The target is a Roadblock/LAMTOR2 domain-containing protein from a Gammaproteobacteria bacterium.

Target sequence: MSRNEIDGKLRSELRSILKKMNSLSSSIEASAVTTTDGIVLASELGKGIDPDRFGAMCATLLALSKRAVKETSRGELKLVLVQGSEGAMLVVQIENKGVLALSTNPKANLGMIFFEAKKTATEISSLL

Starting nanobody, numbered sequentially along the chain: EVQLVESGGGLVQAGGSLRLSCVASGITVRTGILAWYRQPPGNERDWVATIMGIRTWYADSVKGRFTVSRDNAKNTLYLQMNSLEPEDTATYYCWDFLDDIWGQGTLVTVSS

A model of the two together, with the target as the first chain:
Amino acid sequence: MSRNEIDGKLRSELRSILKKMNSLSSSIEASAVTTTDGIVLASELGKGIDPDRFGAMCATLLALSKRAVKETSRGELKLVLVQGSEGAMLVVQIENKGVLALSTNPKANLGMIFFEAKKTATEISSLL
Amino acid sequence: EVQLVESGGGLVQAGGSLRLSCVASGITVRTGILAWYRQPPGNERDWVATIMGIRTWYADSVKGRFTVSRDNAKNTLYLQMNSLEPEDTATYYCWDFLDDIWGQGTLVTVSS
Repeated sequence: MSRNEIDGKLRSELRSILKKMNSLSSSIEASAVTTTDGIVLASELGKGIDPDRFGAMCATLLALSKRAVKETSRGELKLVLVQGSEGAMLVVQIENKGVLALSTNPKANLGMIFFEAKKTATEISSLL
Repeated sequence: EVQLVESGGGLVQAGGSLRLSCVASGITVRTGILAWYRQPPGNERDWVATIMGIRTWYADSVKGRFTVSRDNAKNTLYLQMNSLEPEDTATYYCWDFLDDIWGQGTLVTVSS
């Protein structure tokens, strides 16, 4: 199997997993899987969201958050939650392999979404 | 080491009430992201309720009947279940999001 076929197959499988996660709640508006450096491997983004800009934003959030927990002696980064007035952005690490990011509208049931994000990250980890 | 231990399950008549407890060690309940799940006989685990700080969320099927709360001094998470229905019969688990740790569960049986 060529490199392009492997990359295309992985991207398709990751997109399917993201679609499944997003279907659990209409309040999830965008999601992506990135490398730890923020390169997008797959995404299910809303209209008008540039995948490269979304990935770069996730990488910046991750880098600053990792530094924050290190500089304040809080151990390892476990979760990034950015709460805005029009929704939230959740960033969950996929072990040492990547990052699952998602954004929600303000009506999101974050309590249910925490579990689905963890479950999705575990499922994705098995593919990376 | 994080441990979660549920208790308070039992047999109760429909319309009744029951309070479940989840005693935590290795984490502080005050700062945790903790949830209740339930597994009906022969089915998958279903989300029930989550608490994070002062924020709480509930599944539609339990909203208005169940209340999640905590006692920081006892490092204990609670689930107050009112107006119980036979479909609430399940093994109830508490779950710690940050460490992905589950308790062993406590069985609730609601008779009609």

Every structure and binding change here is a computed prediction rather than an observation.

Taken alone, the Arg55 to Ser variant is predicted to bind less tightly than the starting nanobody. Arg55, in the binder's CDR2, hydrogen-bonds to the target's Gln83. Serine is probably too short to reach, though the variant cannot be placed reliably enough to tell.

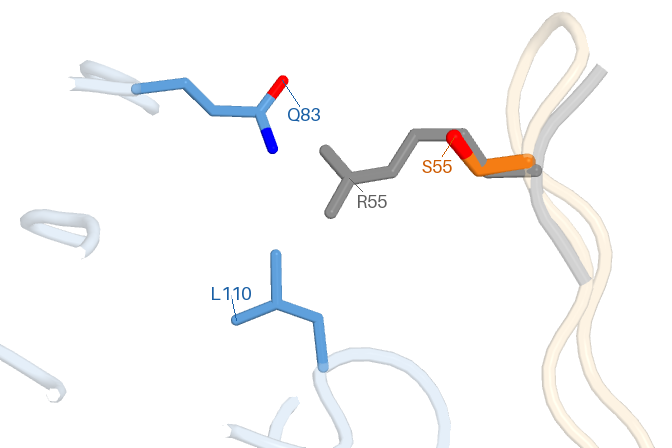
Arg55 to Ser near target Gln83 and Leu110, with the old side chain gray, the new one orange and target residues blue. Each close-up shows one of several predicted models, with close polar atoms joined by dashes; a bond that most other predictions lack is treated as absent in the text.

Next come Met52 to Trp in CDR2 and Leu98 to Phe in CDR3: predicted to be tighter. Trp52 keeps methionine's contacts with target Leu81 and Phe114 and adds Leu79. Phe98 settles against target Lys78 and Leu79, which leucine only grazed, and its backbone hydrogen-bonds to Lys118. The added nonpolar contact seems to outweigh losing binder Arg55's bond to Gln83 and binder Asp99's salt bridge to Lys78. We cannot divide the credit, and both mutations enter the working design.

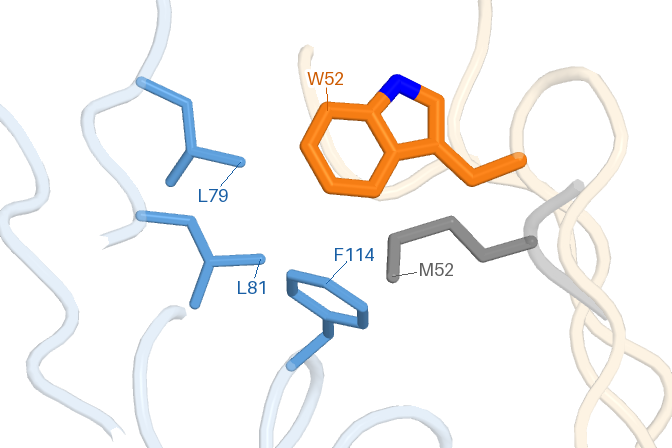
Met52 to Trp beside target Leu79, Leu81 and Phe114.

Thr50 to Lys with Phe97 to Lys yields a far looser predicted binder, with no dependable pose. In the working design, CDR2's Thr50 lies against target Gly111 and hydrogen-bonds to its backbone, while CDR3's Phe97 touches Leu79, Val92, Phe114 and Lys118. Long, charged side chains plausibly suit neither close-packed site.

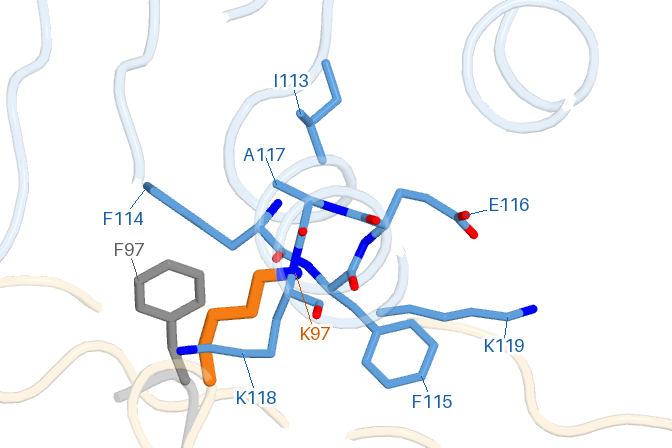
Phe97 to Lys, laid onto the earlier pose, near target Phe114, Phe115 and Lys118.

Carrying Thr50 to Leu and Phe98 to Ala, the binder is expected to be much weaker. Leucine has no hydroxyl to offer target Gly111, and alanine has no ring to cover Lys78 and Leu79. Either loss could matter, and the pose is too uncertain to say more.

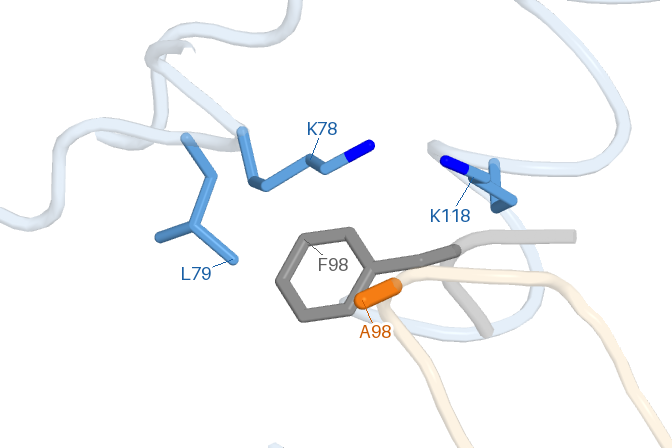
Phe98 to Ala beside target Lys78, Leu79 and Lys118.

Phe98 to Met and Asp100 to Trp, both in CDR3: predicted binding sharply down. A flexible chain replaces the ring on target Lys78 and Leu79, and a bulky ring replaces the small acid against Lys118. With no trustworthy pose, we can only suspect poorer fit.

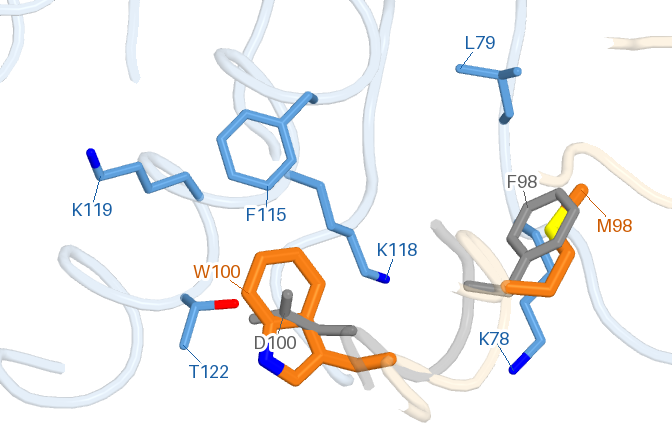
Phe98 to Met and Asp100 to Trp near target Lys78, Leu79, Phe115 and Lys118.

Our model estimates that Tyr58 to Lys with Phe97 to Trp diminishes binding. CDR2's position 58 loses its backbone hydrogen bond to target Asn109. Trp97 adds contact with Lys78 and a hydrogen bond to Phe114's backbone, but binder Trp95 leaves Phe114 and binder Phe98 leaves Leu79. The larger ring may gain at its neighbors' expense.

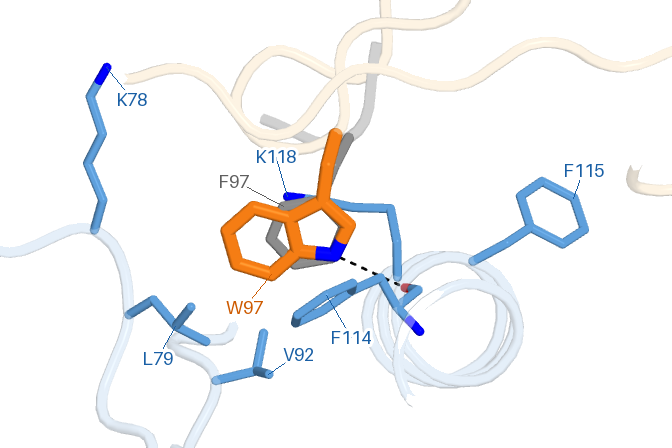
Phe97 to Trp among target Lys78, Leu79, Val92, Phe114 and Lys118.

The variant with Phe97 to Trp and Phe98 to Trp is predicted to bind less tightly than the working design. Trp97 makes the same additions, and binder Trp95 again loses target Phe114. Trp98 holds Lys78 but not Leu79, suggesting that more aromatic bulk need not pack better.

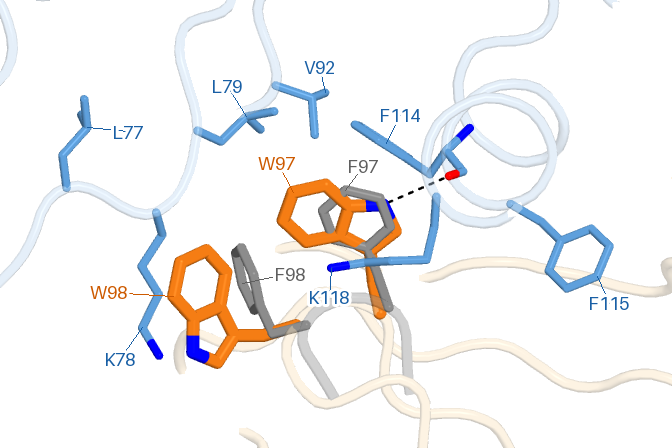
Phe97 to Trp and Phe98 to Trp near target Lys78, Leu79, Val92 and Phe114.

Now Arg30 to Ser, in CDR1: computed to be about level with the working design. Neither side chain makes lasting contact with the target, which would explain the indifference. We keep arginine.

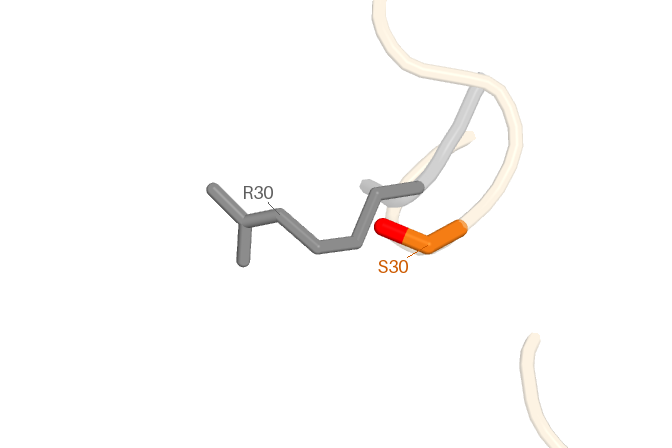
Arg30 to Ser, with no target residue close enough to draw.

Ile33 to Val, also in CDR1, yields a tighter predicted binder. Both side chains rest on target Phe114, but with valine there, binder Thr50 reaches that ring too. Removing one methylene may let the surrounding residues close in. Val33 joins the working design.

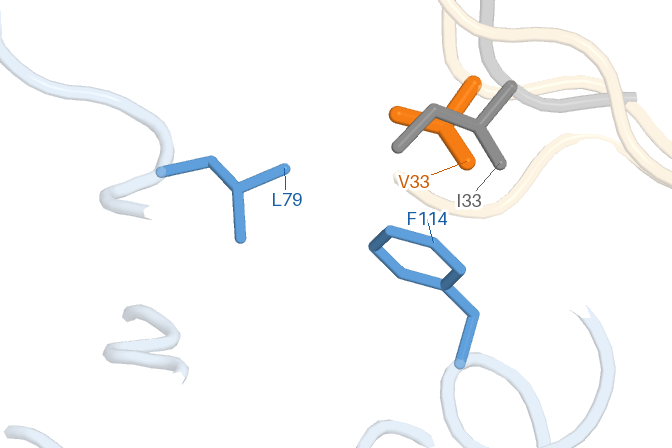
Ile33 to Val near target Leu79 and Phe114.

Carrying Phe98 to Arg, the binder is expected to be far weaker. Arginine keeps the contact with target Lys78 and the backbone bond to Lys118, but loses Leu79. This mutation stands alone, so the cost belongs to position 98, likely through lost nonpolar packing and a positive charge placed near two target lysines.

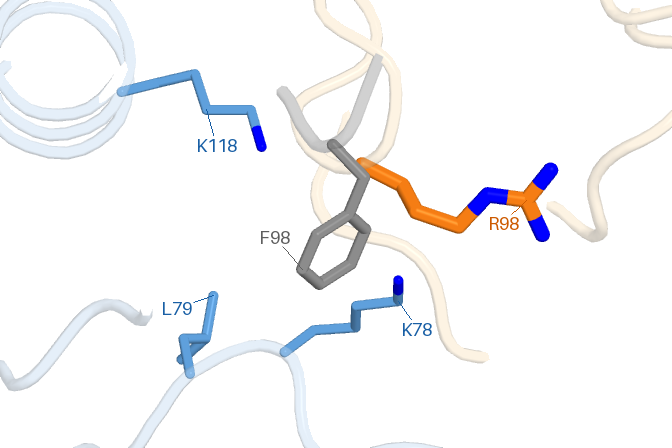
Phe98 to Arg beside target Lys78, Leu79 and Lys118.

Arg55 to Leu with Phe97 to Trp: predicted binding steeply down. Arg55 by now leans on target Leu81, which leucine scarcely reaches. Trp97 picks up Leu79 and the bond to Phe114's backbone, but binder Phe98 loses Leu79, and framework Trp47 loses a hydrogen bond to target Gly111's backbone. Either mutation could be responsible.

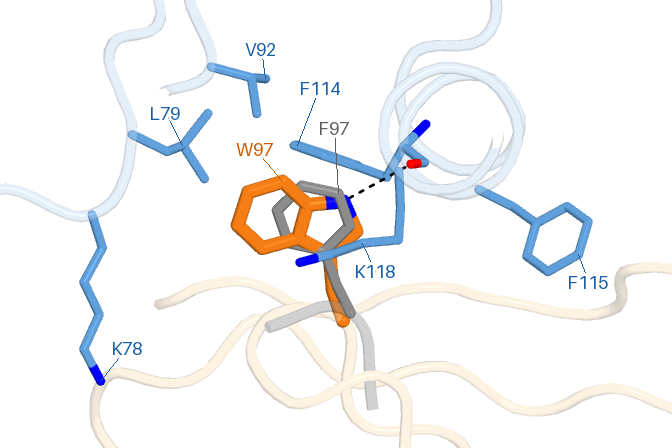
Phe97 to Trp near target Leu79, Val92, Phe114 and Lys118.

Our model estimates that Phe97 to Trp with Phe98 to Gln greatly diminishes binding. Trp97 again reaches target Leu79, while polar Gln98 gives it up. Binder Trp47 loses its bond to Gly111, and binder Trp95 its contact with Phe114. Tryptophan at 97 evidently does not make up for these losses.

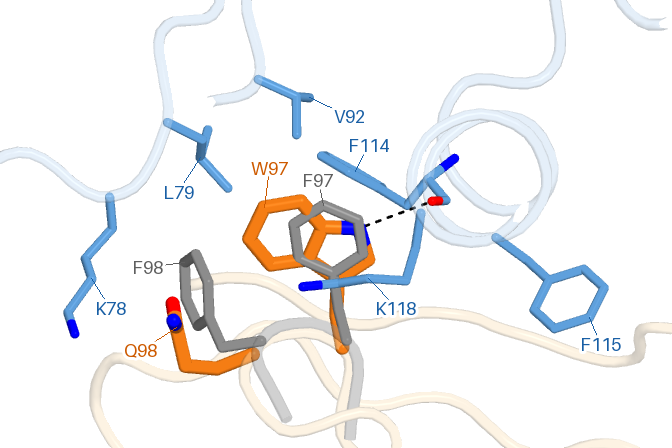
Phe97 to Trp and Phe98 to Gln near target Lys78, Leu79, Phe114 and Lys118.

The variant with Val33 to Thr and Phe97 to Ile is predicted to bind about as tightly as the working design. Thr33, shaped like valine, stays on target Phe114. Ile97 trades Val92 and the backbone bond to Lys118 for Phe115. Elsewhere, binder Trp47 gains Phe115, Phe98 gains Phe114 and Asp99 regains its salt bridge to Lys78, while Thr50 and Trp57 leave Phe114 and Trp47 loses its Gly111 bond. The changes appear to cancel, and we retain neither mutation.

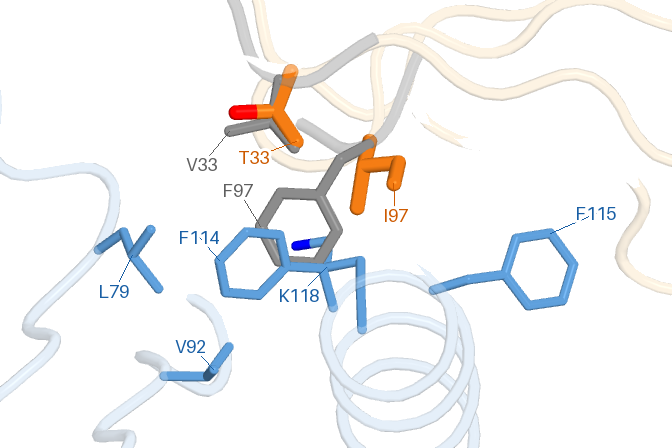
Val33 to Thr and Phe97 to Ile near target Val92, Phe114, Phe115 and Lys118.

Next, Trp95 to Phe, in CDR3: modelled as much looser. Tryptophan spans target Phe114, Phe115 and Lys118, whereas the smaller ring touches only Phe115. Binder Trp47, Thr50 and Phe97 each lose an interaction too. Phe97 gains Phe115 and binder Asp100 forms a salt bridge with Lys118, but these seem poor substitutes for the broad indole.

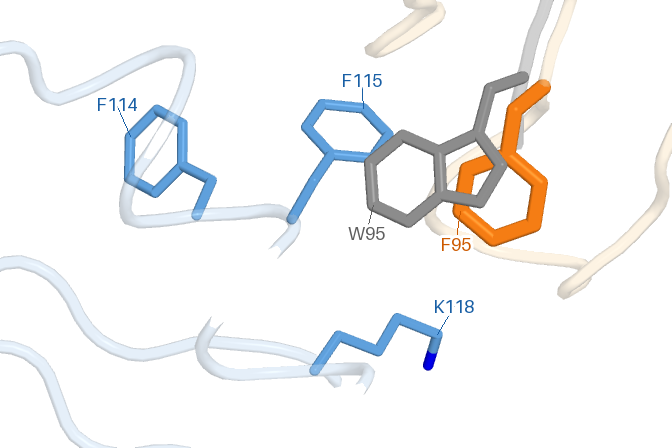
Trp95 to Phe against target Phe114, Phe115 and Lys118.

Val33 back to Ile, together with Asp100 to Ile, yields a much looser predicted binder. The two positions still touch target Phe114 and Lys118 respectively, but binder Thr50 and Trp95 come off Phe114, and Trp47 loses its Gly111 bond. Undoing the valine gain probably contributes, as may removing a negative charge beside the lysine.

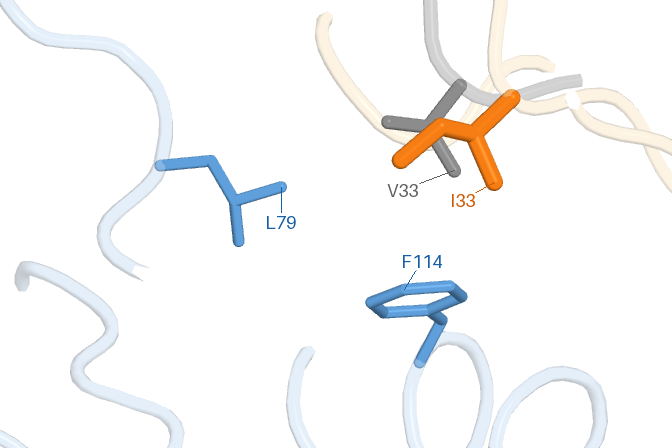
Val33 to Ile near target Leu79 and Phe114.

Carrying Tyr58 to Val, the binder is expected to be about the same in strength. The hydrogen bond to target Asn109 comes from the binder's backbone and survives, so the tyrosine ring appears dispensable. The working design stays as it is.

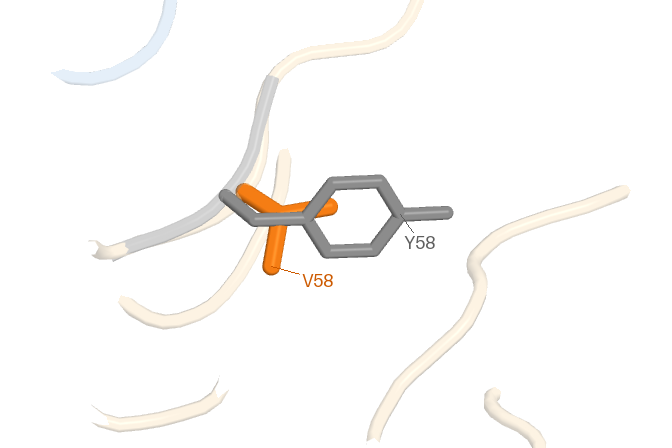
Tyr58 to Val, with no target residue near enough to be shown.

Thr50 to Asp with Phe97 to Leu: predicted binding far down, and no reliable pose. Aspartate would put a charge where threonine fits against target Gly111 and Phe114, and leucine would remove the ring touching Val92, Phe114 and Lys118. The earlier Ile97 variant casts more suspicion on position 50, without settling it.

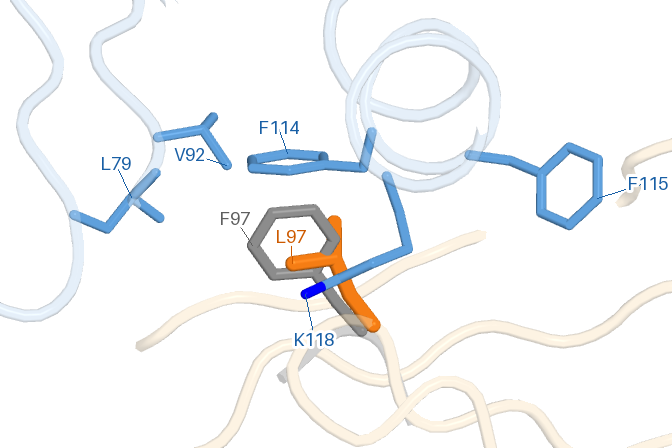
Phe97 to Leu, laid onto the earlier pose, near target Val92, Phe114 and Lys118.

Our model estimates that Thr50 to Arg with Asp100 to Glu severely diminishes binding. Glutamate preserves the charge beside target Lys118, whereas arginine brings bulk and charge to the snug site at Gly111. Arginine is the likelier cause, but the variant has no convincing pose to check.

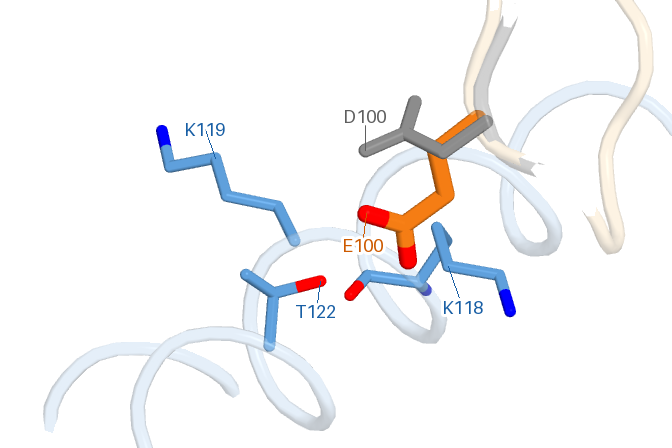
Asp100 to Glu, laid onto the earlier pose, near target Lys118, Lys119 and Thr122.

The best design overall carries Ile33 to Val, Met52 to Trp and Leu98 to Phe. It is predicted to bind far better than the starting nanobody, with moderate confidence in the modelled interface.

Final sequence: EVQLVESGGGLVQAGGSLRLSCVASGITVRTGVLAWYRQPPGNERDWVATIWGIRTWYADSVKGRFTVSRDNAKNTLYLQMNSLEPEDTATYYCWDFFDDIWGQGTLVTVSS

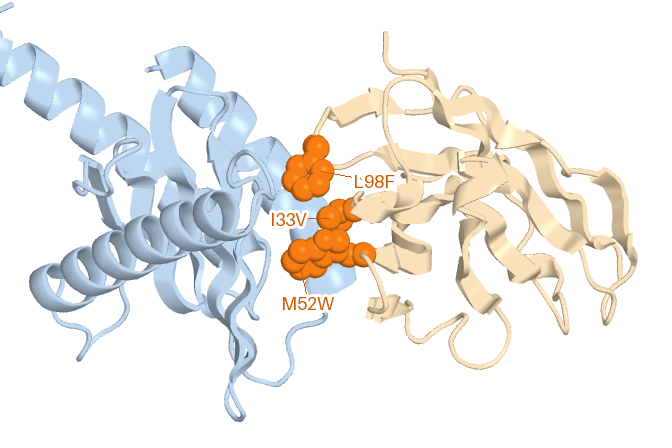
The final complex, target pale blue and binder pale orange, with side chains that differ from the start as orange spheres.

So what does this target want? The predictions favor close, largely aromatic packing on the helix bearing its Gly111, Phe114, Phe115 and Lys118. Binder Val33, Thr50, Trp52, Trp57, Trp95 and Phe97 surround Phe114. Framework Tyr37 and Trp102 cover Phe115, and Trp47 lies along target Asn109, Gly111 and Met112, though neither these three nor Trp57 were varied. Beside the helix, binder Trp52 and Phe98 cover target Leu79, and Trp52 and Arg55 meet Leu81.

On the binder, the model favors a small branched residue at 33, tryptophan at 95 and phenylalanine at 98, each supported by a single mutation, along with tryptophan at 52, tested only in a pair. It prefers arginine to serine at 55. Threonine at 50 and aspartate at 100 look worth keeping, although their replacements always came with another change. Position 97 appears to suit phenylalanine, or isoleucine alongside Thr33, while 30 accepts serine and 58 valine.

The predictions argue against bulk or charge facing target Gly111, positive charge at binder position 98, and a smaller ring at 95. They also discourage tryptophan at 97, whose extra contacts always come with losses among its neighbors.